Biochemist: The target is bacterial holo-[acyl-carrier-protein] synthase: MVVGVGIDICENDRISEMLGKYKERFLNRVFTPEEVSYCLKKKDPIPHLAARFAVKEAFIKALGMRRDLTISYRDVGLKGSEGKKDIHVTGKLAEMLETKTVSSVHFSISHARDYSNACVILERG

The starting binder is a nanobody, numbered sequentially along its chain: QVQLQESGGGLVQAGGSLRLSCAASGSTEGWNALTWYRQAPGKQREWVATMRSGGVLAYASSVEGRFTLSRDNAKNTVYLQMNSLKPEDTAVYYCNLKIGRDQYWGQGTQVTVSS

Predicted structure:
Amino acid sequence: MVVGVGIDICENDRISEMLGKYKERFLNRVFTPEEVSYCLKKKDPIPHLAARFAVKEAFIKALGMRRDLTISYRDVGLKGSEGKKDIHVTGKLAEMLETKTVSSVHFSISHARDYSNACVILERG
Amino acid sequence: QVQLQESGGGLVQAGGSLRLSCAASGSTEGWNALTWYRQAPGKQREWVATMRSGGVLAYASSVEGRFTLSRDNAKNTVYLQMNSLKPEDTAVYYCNLKIGRDQYWGQGTQVTVSS
Repeated sequence: MVVGVGIDICENDRISEMLGKYKERFLNRVFTPEEVSYCLKKKDPIPHLAARFAVKEAFIKALGMRRDLTISYRDVGLKGSEGKKDIHVTGKLAEMLETKTVSSVHFSISHARDYSNACVILERG
Repeated sequence: QVQLQESGGGLVQAGGSLRLSCAASGSTEGWNALTWYRQAPGKQREWVATMRSGGVLAYASSVEGRFTLSRDNAKNTVYLQMNSLKPEDTAVYYCNLKIGRDQYWGQGTQVTVSS
């Protein structure tokens, strides 16, 4: 049974603007060290950062939650090896998955020249 | 029928590392989640980490950054890499596999972290 769906689309230019204005402060506040390391190895990091931001937003929306002082974008992030990426979750977001008895989570990401997006689906039983 | 076997527990000094294994025998097709729990003497069972089908891994705040889940599909085994261990991590660790409405439990493996 599907118990949550989240989708987010992120303009790559908004990520570029935030990075230019706030630099490392933006990266460290929004992304995990693993996400930063992965994305900065890319020739153009911006679409990859935007996709990860979209994952965070989509995940939070799927849980029916809003980011606030108790929830950090760093509490959810992508991590993984070649050809296999997983969402790693901790904090209140991870607790909510347990509280809602979510048994399965599915996600997909995509990015193009101007946009990146993510979809997250939560299932119970 | 699925049977789970934990291994890799033991005695380790604080700051050390251990890797727990949860090996499944039988078909795990249609699996939803594999979860590690731990139980210290006189305490209730505590959720540690869950690997969900679809590629989402969740960690309790007390272990985040120190414990990492991984999977070897060829061996039908899920691992819990435990780094920077603390005496508070001392417990019997259990794995639980959920397939649809069914749940399967291993027998547990003891982890003891000395100061």

Where do they meet?

Structural biologist: The binder's CDR2 pairs backbone to backbone with the target strand spanning Asp86 to Val89, and also with Val105 in the Ser103 to Phe107 strand. The target's Phe59, Ala94, Leu97 and Glu98 contribute from helices, and binder framework residues Trp47 and Glu64 join in. All the structures and binding changes here are computed, with no measurement to confirm them.

Biochemist: Taking the start as the template, what about G55T? The binder's Gly55 makes a backbone hydrogen bond with target Ile87.

Structural biologist: That is expected to hurt badly. No reliable binding pose emerges. Glycine may allow a backbone turn or close approach that a branched side chain obstructs.

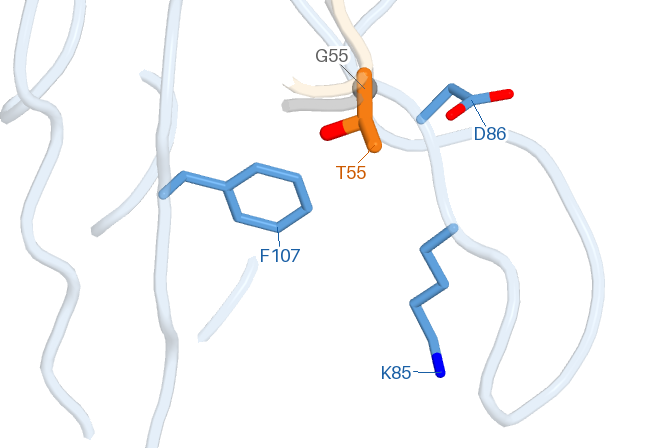
G55T near target Lys85, Asp86 and Phe107, with the old side chain gray, the new one orange and target residues blue. Throughout, dashed lines are the polar contacts of just the one model drawn; the text counts only contacts that most of the models share.

Biochemist: And V56I with L57N? Val56 nestles against target Phe59, Ile87 and Val105. Leu57 lies on target Asp86 and His88, and its backbone bonds to Ile87 and Val89.

Structural biologist: The pair is expected to hurt greatly, leaving the binder's placement uncertain. Isoleucine might crowd the hydrophobic patch, or asparagine might cover the strand poorly.

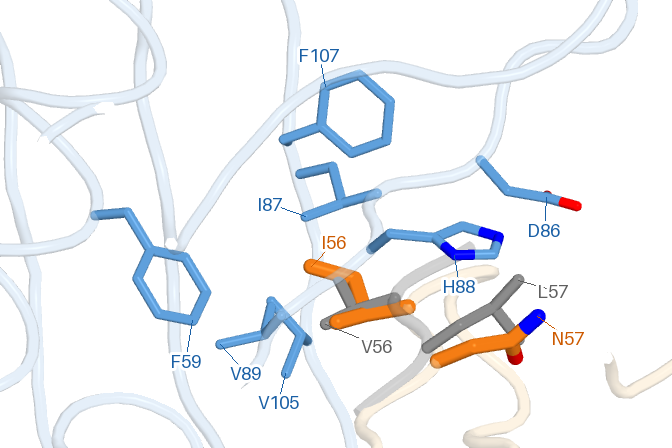
V56I and L57N with target Phe59, Asp86, Ile87, His88 and Val105.

Biochemist: V56L changes the same valine, alongside K98Y in CDR3, where the lysine has no consistent target contact.

Structural biologist: This variant is also expected to hurt severely, with no dependable pose. Leucine may fit the valine's space poorly, though Tyr98 could disturb the nanobody itself.

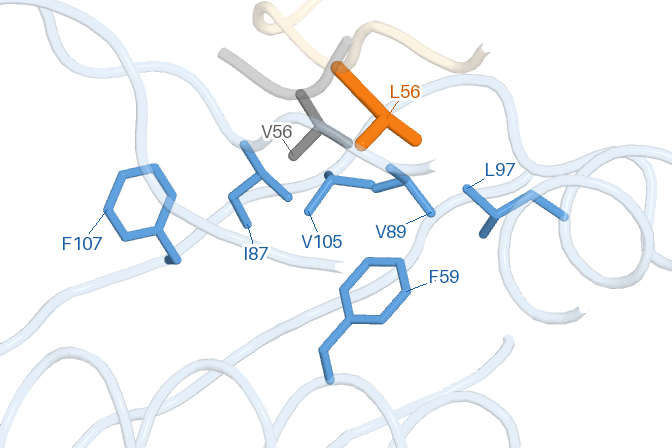
V56L among target Phe59, Ile87, Val105 and Phe107.

Biochemist: What if V56M and L57S replace that valine and the leucine over target His88?

Structural biologist: They are expected to hurt a lot, and the complex is again unresolved. Methionine is longer and serine offers little nonpolar surface, so either could spoil the packing.

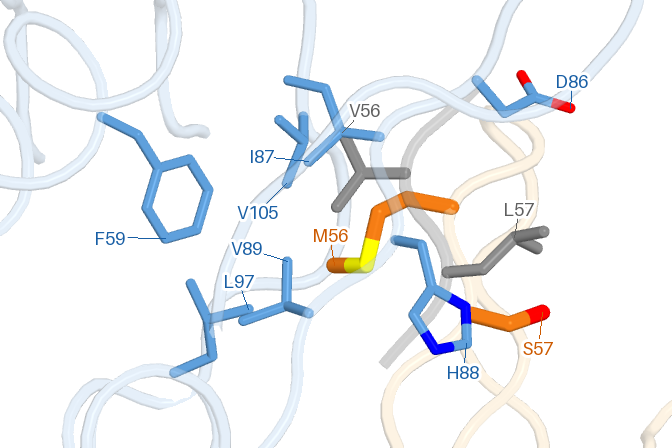
V56M and L57S beside target Phe59, Asp86, Ile87 and His88.

Biochemist: How about N32Q with Y59S? Asn32, in CDR1, touches target Ser103 and hydrogen-bonds to Ser104. The binder's Tyr59 rests on target His88 and bonds through its backbone to Val89 and Thr90.

Structural biologist: Little change is expected. Gln32 keeps the Ser103 contact without the hydrogen bond, and Ser59 loses His88 but keeps both backbone bonds. The main chain probably matters more than the ring at 59.

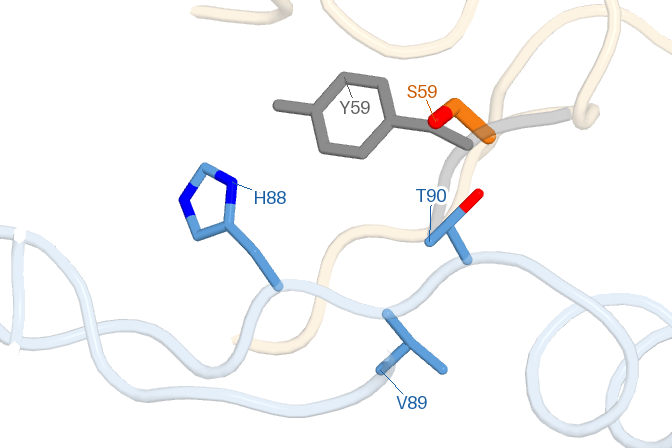
Y59S next to target His88, Val89 and Thr90.

Biochemist: Consider N32K with L57F, replacing the asparagine by target Ser103 and Ser104 and the leucine over Asp86 and His88.

Structural biologist: These are expected to help, and the variant becomes the template. Lys32 touches target Ser103 but lacks the Ser104 bond, while Phe57 retains all the leucine's contacts. A flat ring may cover His88 better, though the credit could belong to either replacement.

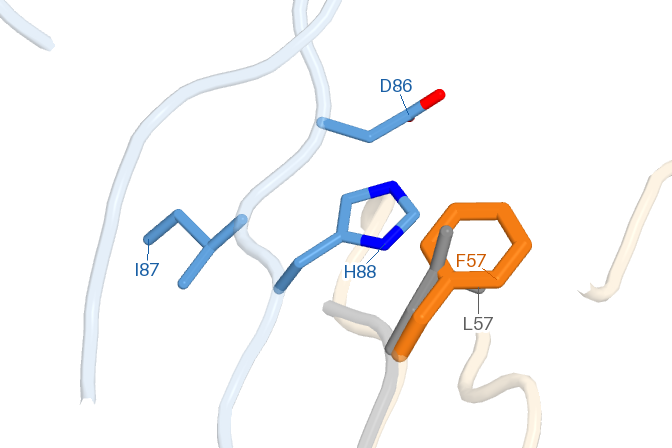
L57F with target Asp86, Ile87 and His88.

Biochemist: What do A33S and A58S do? Ala33 just grazes target Ser103, and Ala58 sits against target Ala94.

Structural biologist: Together they are expected to help, and both carry forward. Ser33 still grazes Ser103, while Ser58 adds target Val89. The binder's Arg52 gains packing on target Val102, its Tyr59 trades the Thr90 hydrogen bond for packing, and its Glu64 approaches the like-charged target Asp75. A snugger seat is plausible, but neither serine is tested alone.

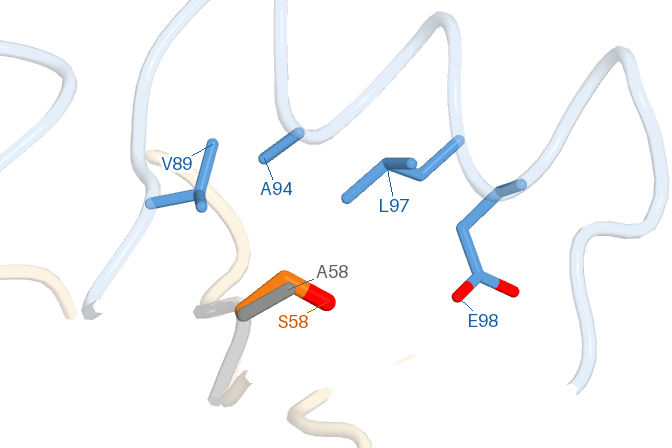
A58S near target Val89, Ala94, Leu97 and Glu98.

Biochemist: And F57E, where the ring covers target Asp86 and His88?

Structural biologist: It is expected to hurt sharply, and no trustworthy pose remains. Glutamate removes nonpolar surface and would put a negative charge beside Asp86, both likely costs.

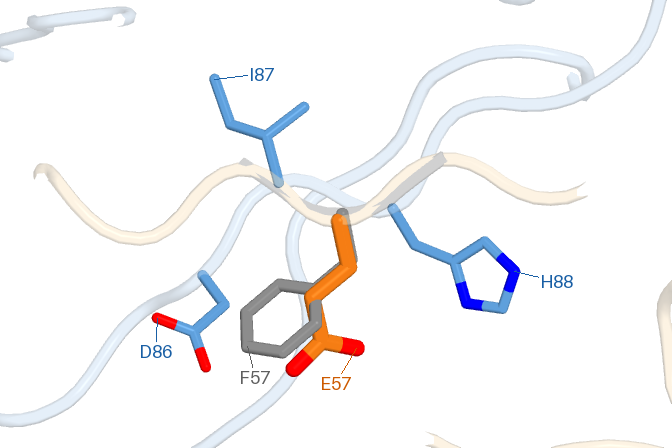
F57E beside target Asp86, Ile87 and His88.

Biochemist: Take S33R with G54S. Ser33 brushes target Ser103, and Gly54 brushes target Val105, His106 and Phe107.

Structural biologist: That combination is expected to hurt. Arg33 only skims target Glu98 and Thr101 through Ser103. Ser54 packs against Val105 and bonds to its backbone, and the binder's Tyr59 regains its Thr90 bond. However, binder Ser53 loses its backbone bond to Val105, and Arg52 loses packing on Val102 and Ser104. The new contacts may displace more useful ones.

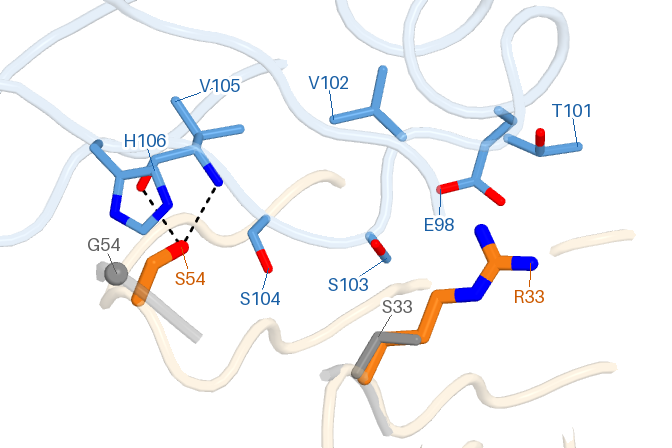
G54S and S33R with target Glu98, Ser103, Val105 and His106.

Biochemist: The binder's Thr50 hydrogen-bonds to target Glu98. What happens with T50D?

Structural biologist: Aspartate is expected to hurt greatly. The bond gives way to two neighboring negative charges, which presumably repel. Binder Tyr59 also swaps packing on target Thr90 for a backbone bond.

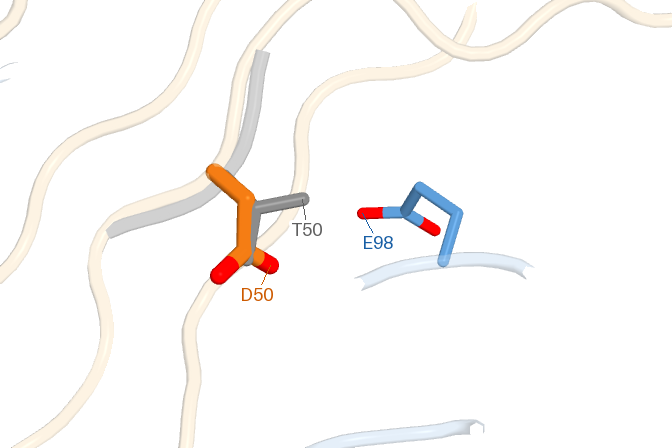
T50D next to target Glu98.

Biochemist: How do S33D and F57P fare? Ser33 lightly touches target Ser103, and Phe57 packs on Asp86 and His88 while pairing with Ile87 and Val89.

Structural biologist: They are expected to hurt severely, with no convincing complex. Proline lacks the amide hydrogen needed for strand pairing, a likely cause, although Asp33 may contribute.

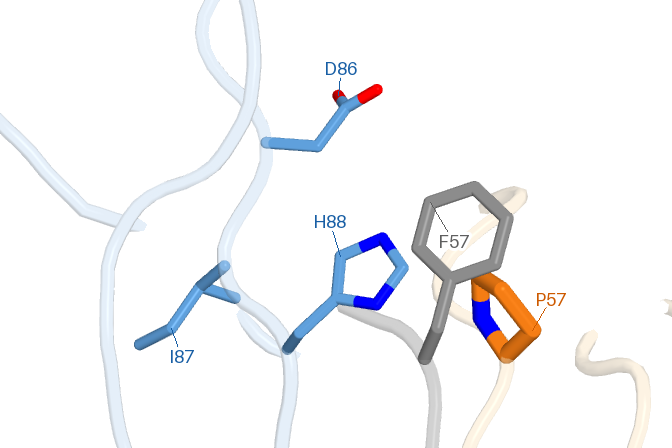
F57P near target Asp86, Ile87 and His88.

Biochemist: What about R52F? Arg52 forms a salt bridge with target Glu98, bonds to the Val102 backbone, and packs against Leu97, Val102, Ser103 and Ser104.

Structural biologist: On its own, this replacement is expected to help, giving a new template. Phe52 lies along target Val102 through Val105, without the arginine's polar bonds or Leu97 contact. Also lost are the binder's Thr50 bond to Glu98, Ser53 backbone bond to Val105 and Ser58 packing on Val89. Perhaps a rigid ring against the valines outweighs these, since exposed salt bridges often contribute little after shedding water.

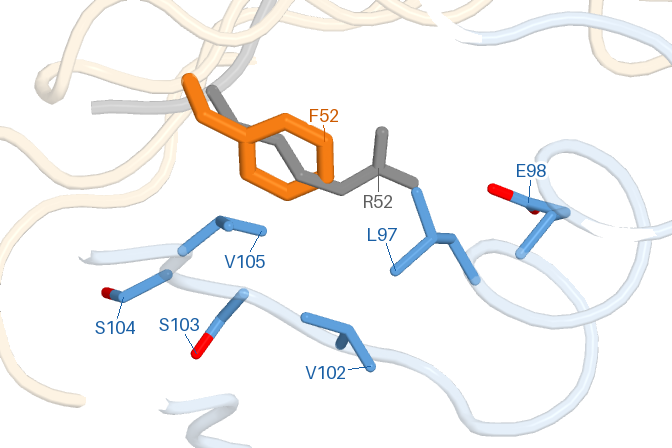
R52F among target Leu97, Glu98 and Val102 through Val105.

Biochemist: And G55I with S58G? Gly55 bonds to the target's Ile87 backbone, and Ser58 touches its Ala94.

Structural biologist: The variant is expected to hurt badly and has no settled pose. Isoleucine may obstruct the turn, as suggested for threonine, while glycine at 58 could loosen the strand.

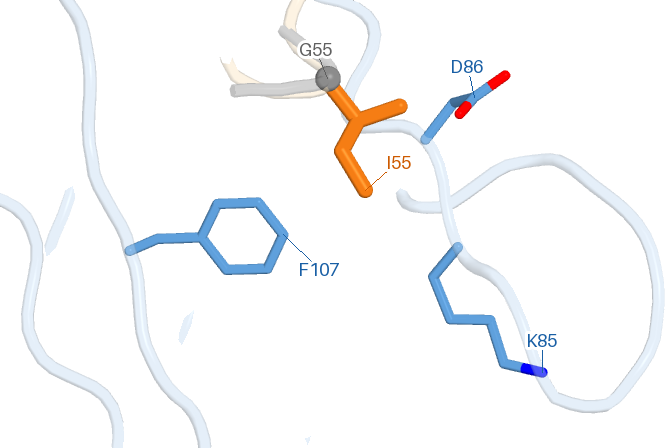
G55I near target Lys85, Asp86 and Phe107.

Biochemist: Suppose F52Y accompanies V56F. Phe52 covers target Val102 through Val105, and Val56 now touches target Phe107 besides Phe59, Ile87 and Val105.

Structural biologist: That is expected to hurt greatly, with no credible docking. A ring may overfill the valine's space, though the added hydroxyl at 52 cannot be excluded.

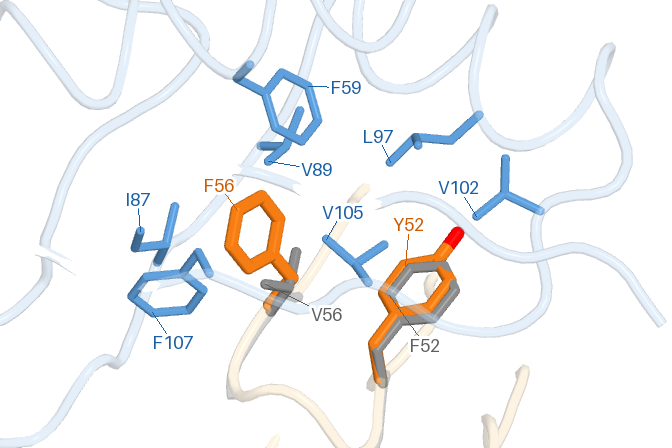
V56F and F52Y with target Phe59, Ile87, Val102, Val105 and Phe107.

Biochemist: F57L and S58A restore the starting residues over target Asp86 and His88 and against Ala94. What follows?

Structural biologist: Essentially no difference is expected, and the template stays. Leu57 keeps its backbone bonds and His88 but loses Asp86, while Ala58 merely brushes Val89, Ala94 and Leu97. With Phe52 present, Phe57 and Ser58 seem dispensable, which cautions against crediting them with the earlier gains.

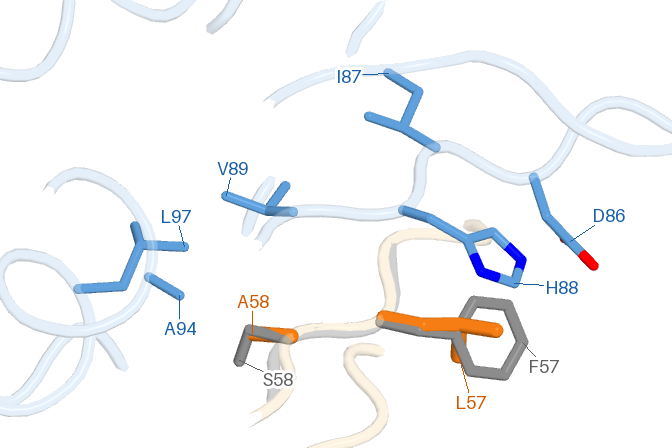
F57L and S58A beside target Asp86, His88, Val89 and Ala94.

Biochemist: What about V56E with Y59K? Val56 occupies the hydrophobic patch, and the binder's Tyr59 pairs with target Val89 and touches Thr90.

Structural biologist: The two are expected to hurt severely, and the pose becomes unreliable. Burying a carboxylate among nonpolar residues is the likelier problem, though Lys59 is not tested separately.

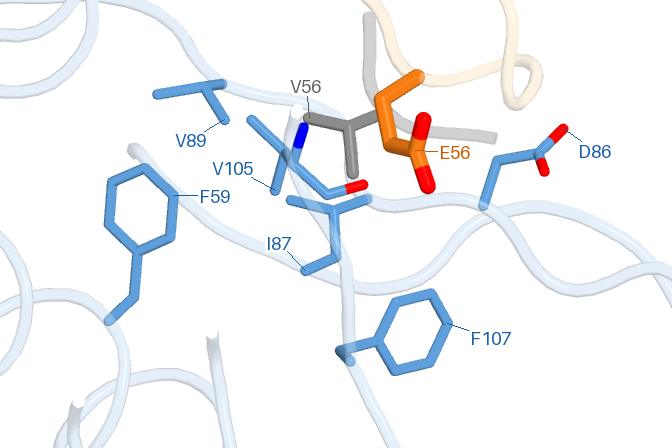
V56E among target Phe59, Ile87, Val105 and Phe107.

Biochemist: Thr50 now only grazes target Glu98. And T50Y?

Structural biologist: Tyrosine is expected to hurt a great deal. It also just grazes Glu98, while binder Tyr59 and Glu64 gain hydrogen bonds to target His88 and Thr90, respectively. These contacts don't explain the loss.

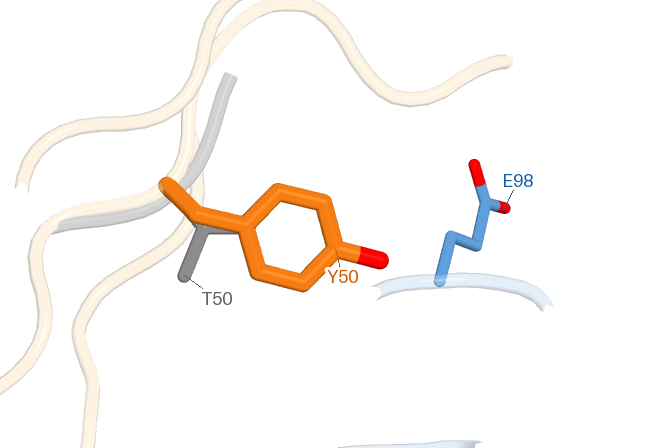
T50Y next to target Glu98.

Biochemist: How about G55I with Y59P, at the residues whose backbones pair with target Ile87 and Val89?

Structural biologist: This pairing is expected to hurt heavily. Ile55 keeps its Ile87 bond, but Pro59 loses the Val89 bond, retaining only Thr90 packing, and binder Phe57 slips off target Asp86. Proline probably breaks the strand pairing, and isoleucine may add strain.

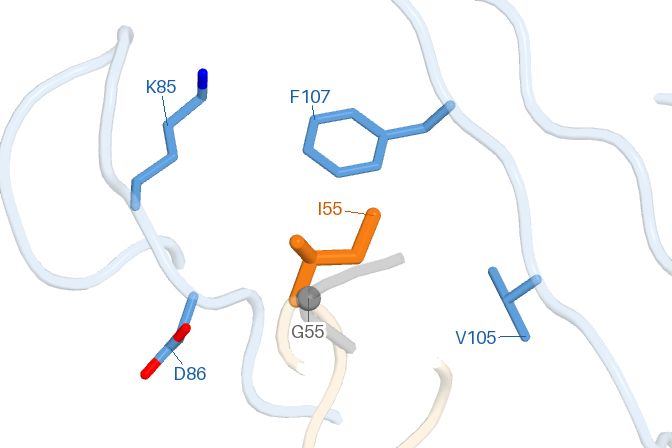
G55I with target Lys85, Asp86, Val105 and Phe107.

Biochemist: And S58D, replacing the serine against target Ala94?

Structural biologist: It is expected to hurt badly, with no dependable pose. A carboxylate probably suits this largely nonpolar spot less well than alanine or serine, especially with target Glu95 nearby.

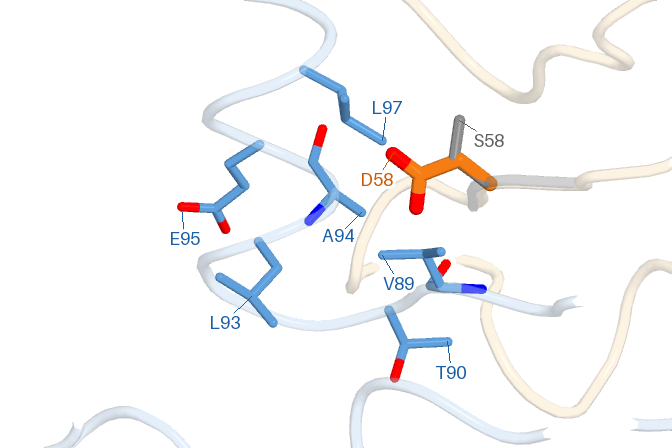
S58D, laid onto the earlier design's pose, near target Val89, Ala94, Glu95 and Leu97.

Biochemist: Which design comes out best overall?

Structural biologist: The template carrying N32K, A33S, R52F, L57F and A58S. It is predicted to bind far better than the start, with a confidently modelled interface in which Lys32 also bonds to the backbone of target Gly125.

Its sequence is: QVQLQESGGGLVQAGGSLRLSCAASGSTEGWKSLTWYRQAPGKQREWVATMFSGGVFSYASSVEGRFTLSRDNAKNTVYLQMNSLKPEDTAVYYCNLKIGRDQYWGQGTQVTVSS

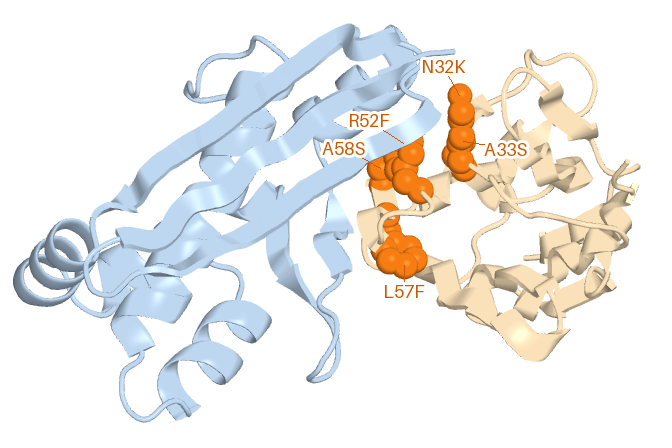
The whole final complex, with the target pale blue, the binder pale orange and side chains that differ from the start as orange spheres.

Biochemist: So what does this target want from a binder?

Structural biologist: The predictions favor an unbroken backbone pairing of binder positions 55, 57 and 59 with target Ile87 and Val89. They favor glycine at 55 and valine at 56, against the target's hydrophobic patch, although every replacement at 56 comes with a second change. Position 57 suits leucine or phenylalanine over target His88, 58 suits alanine or serine by Ala94, and 59 appears to accept tyrosine or serine.

Phenylalanine at 52, along target Val102 through Val105, is the one gain traced to a single replacement. Threonine is preferred at 50, while binder Lys32, Trp47 and Glu64 complete the rim. The predictions argue against acidic side chains at 50, 57 and 58, tyrosine at 50, branched residues at 55 and, less directly, bulk or charge at 56 and proline in the paired strand.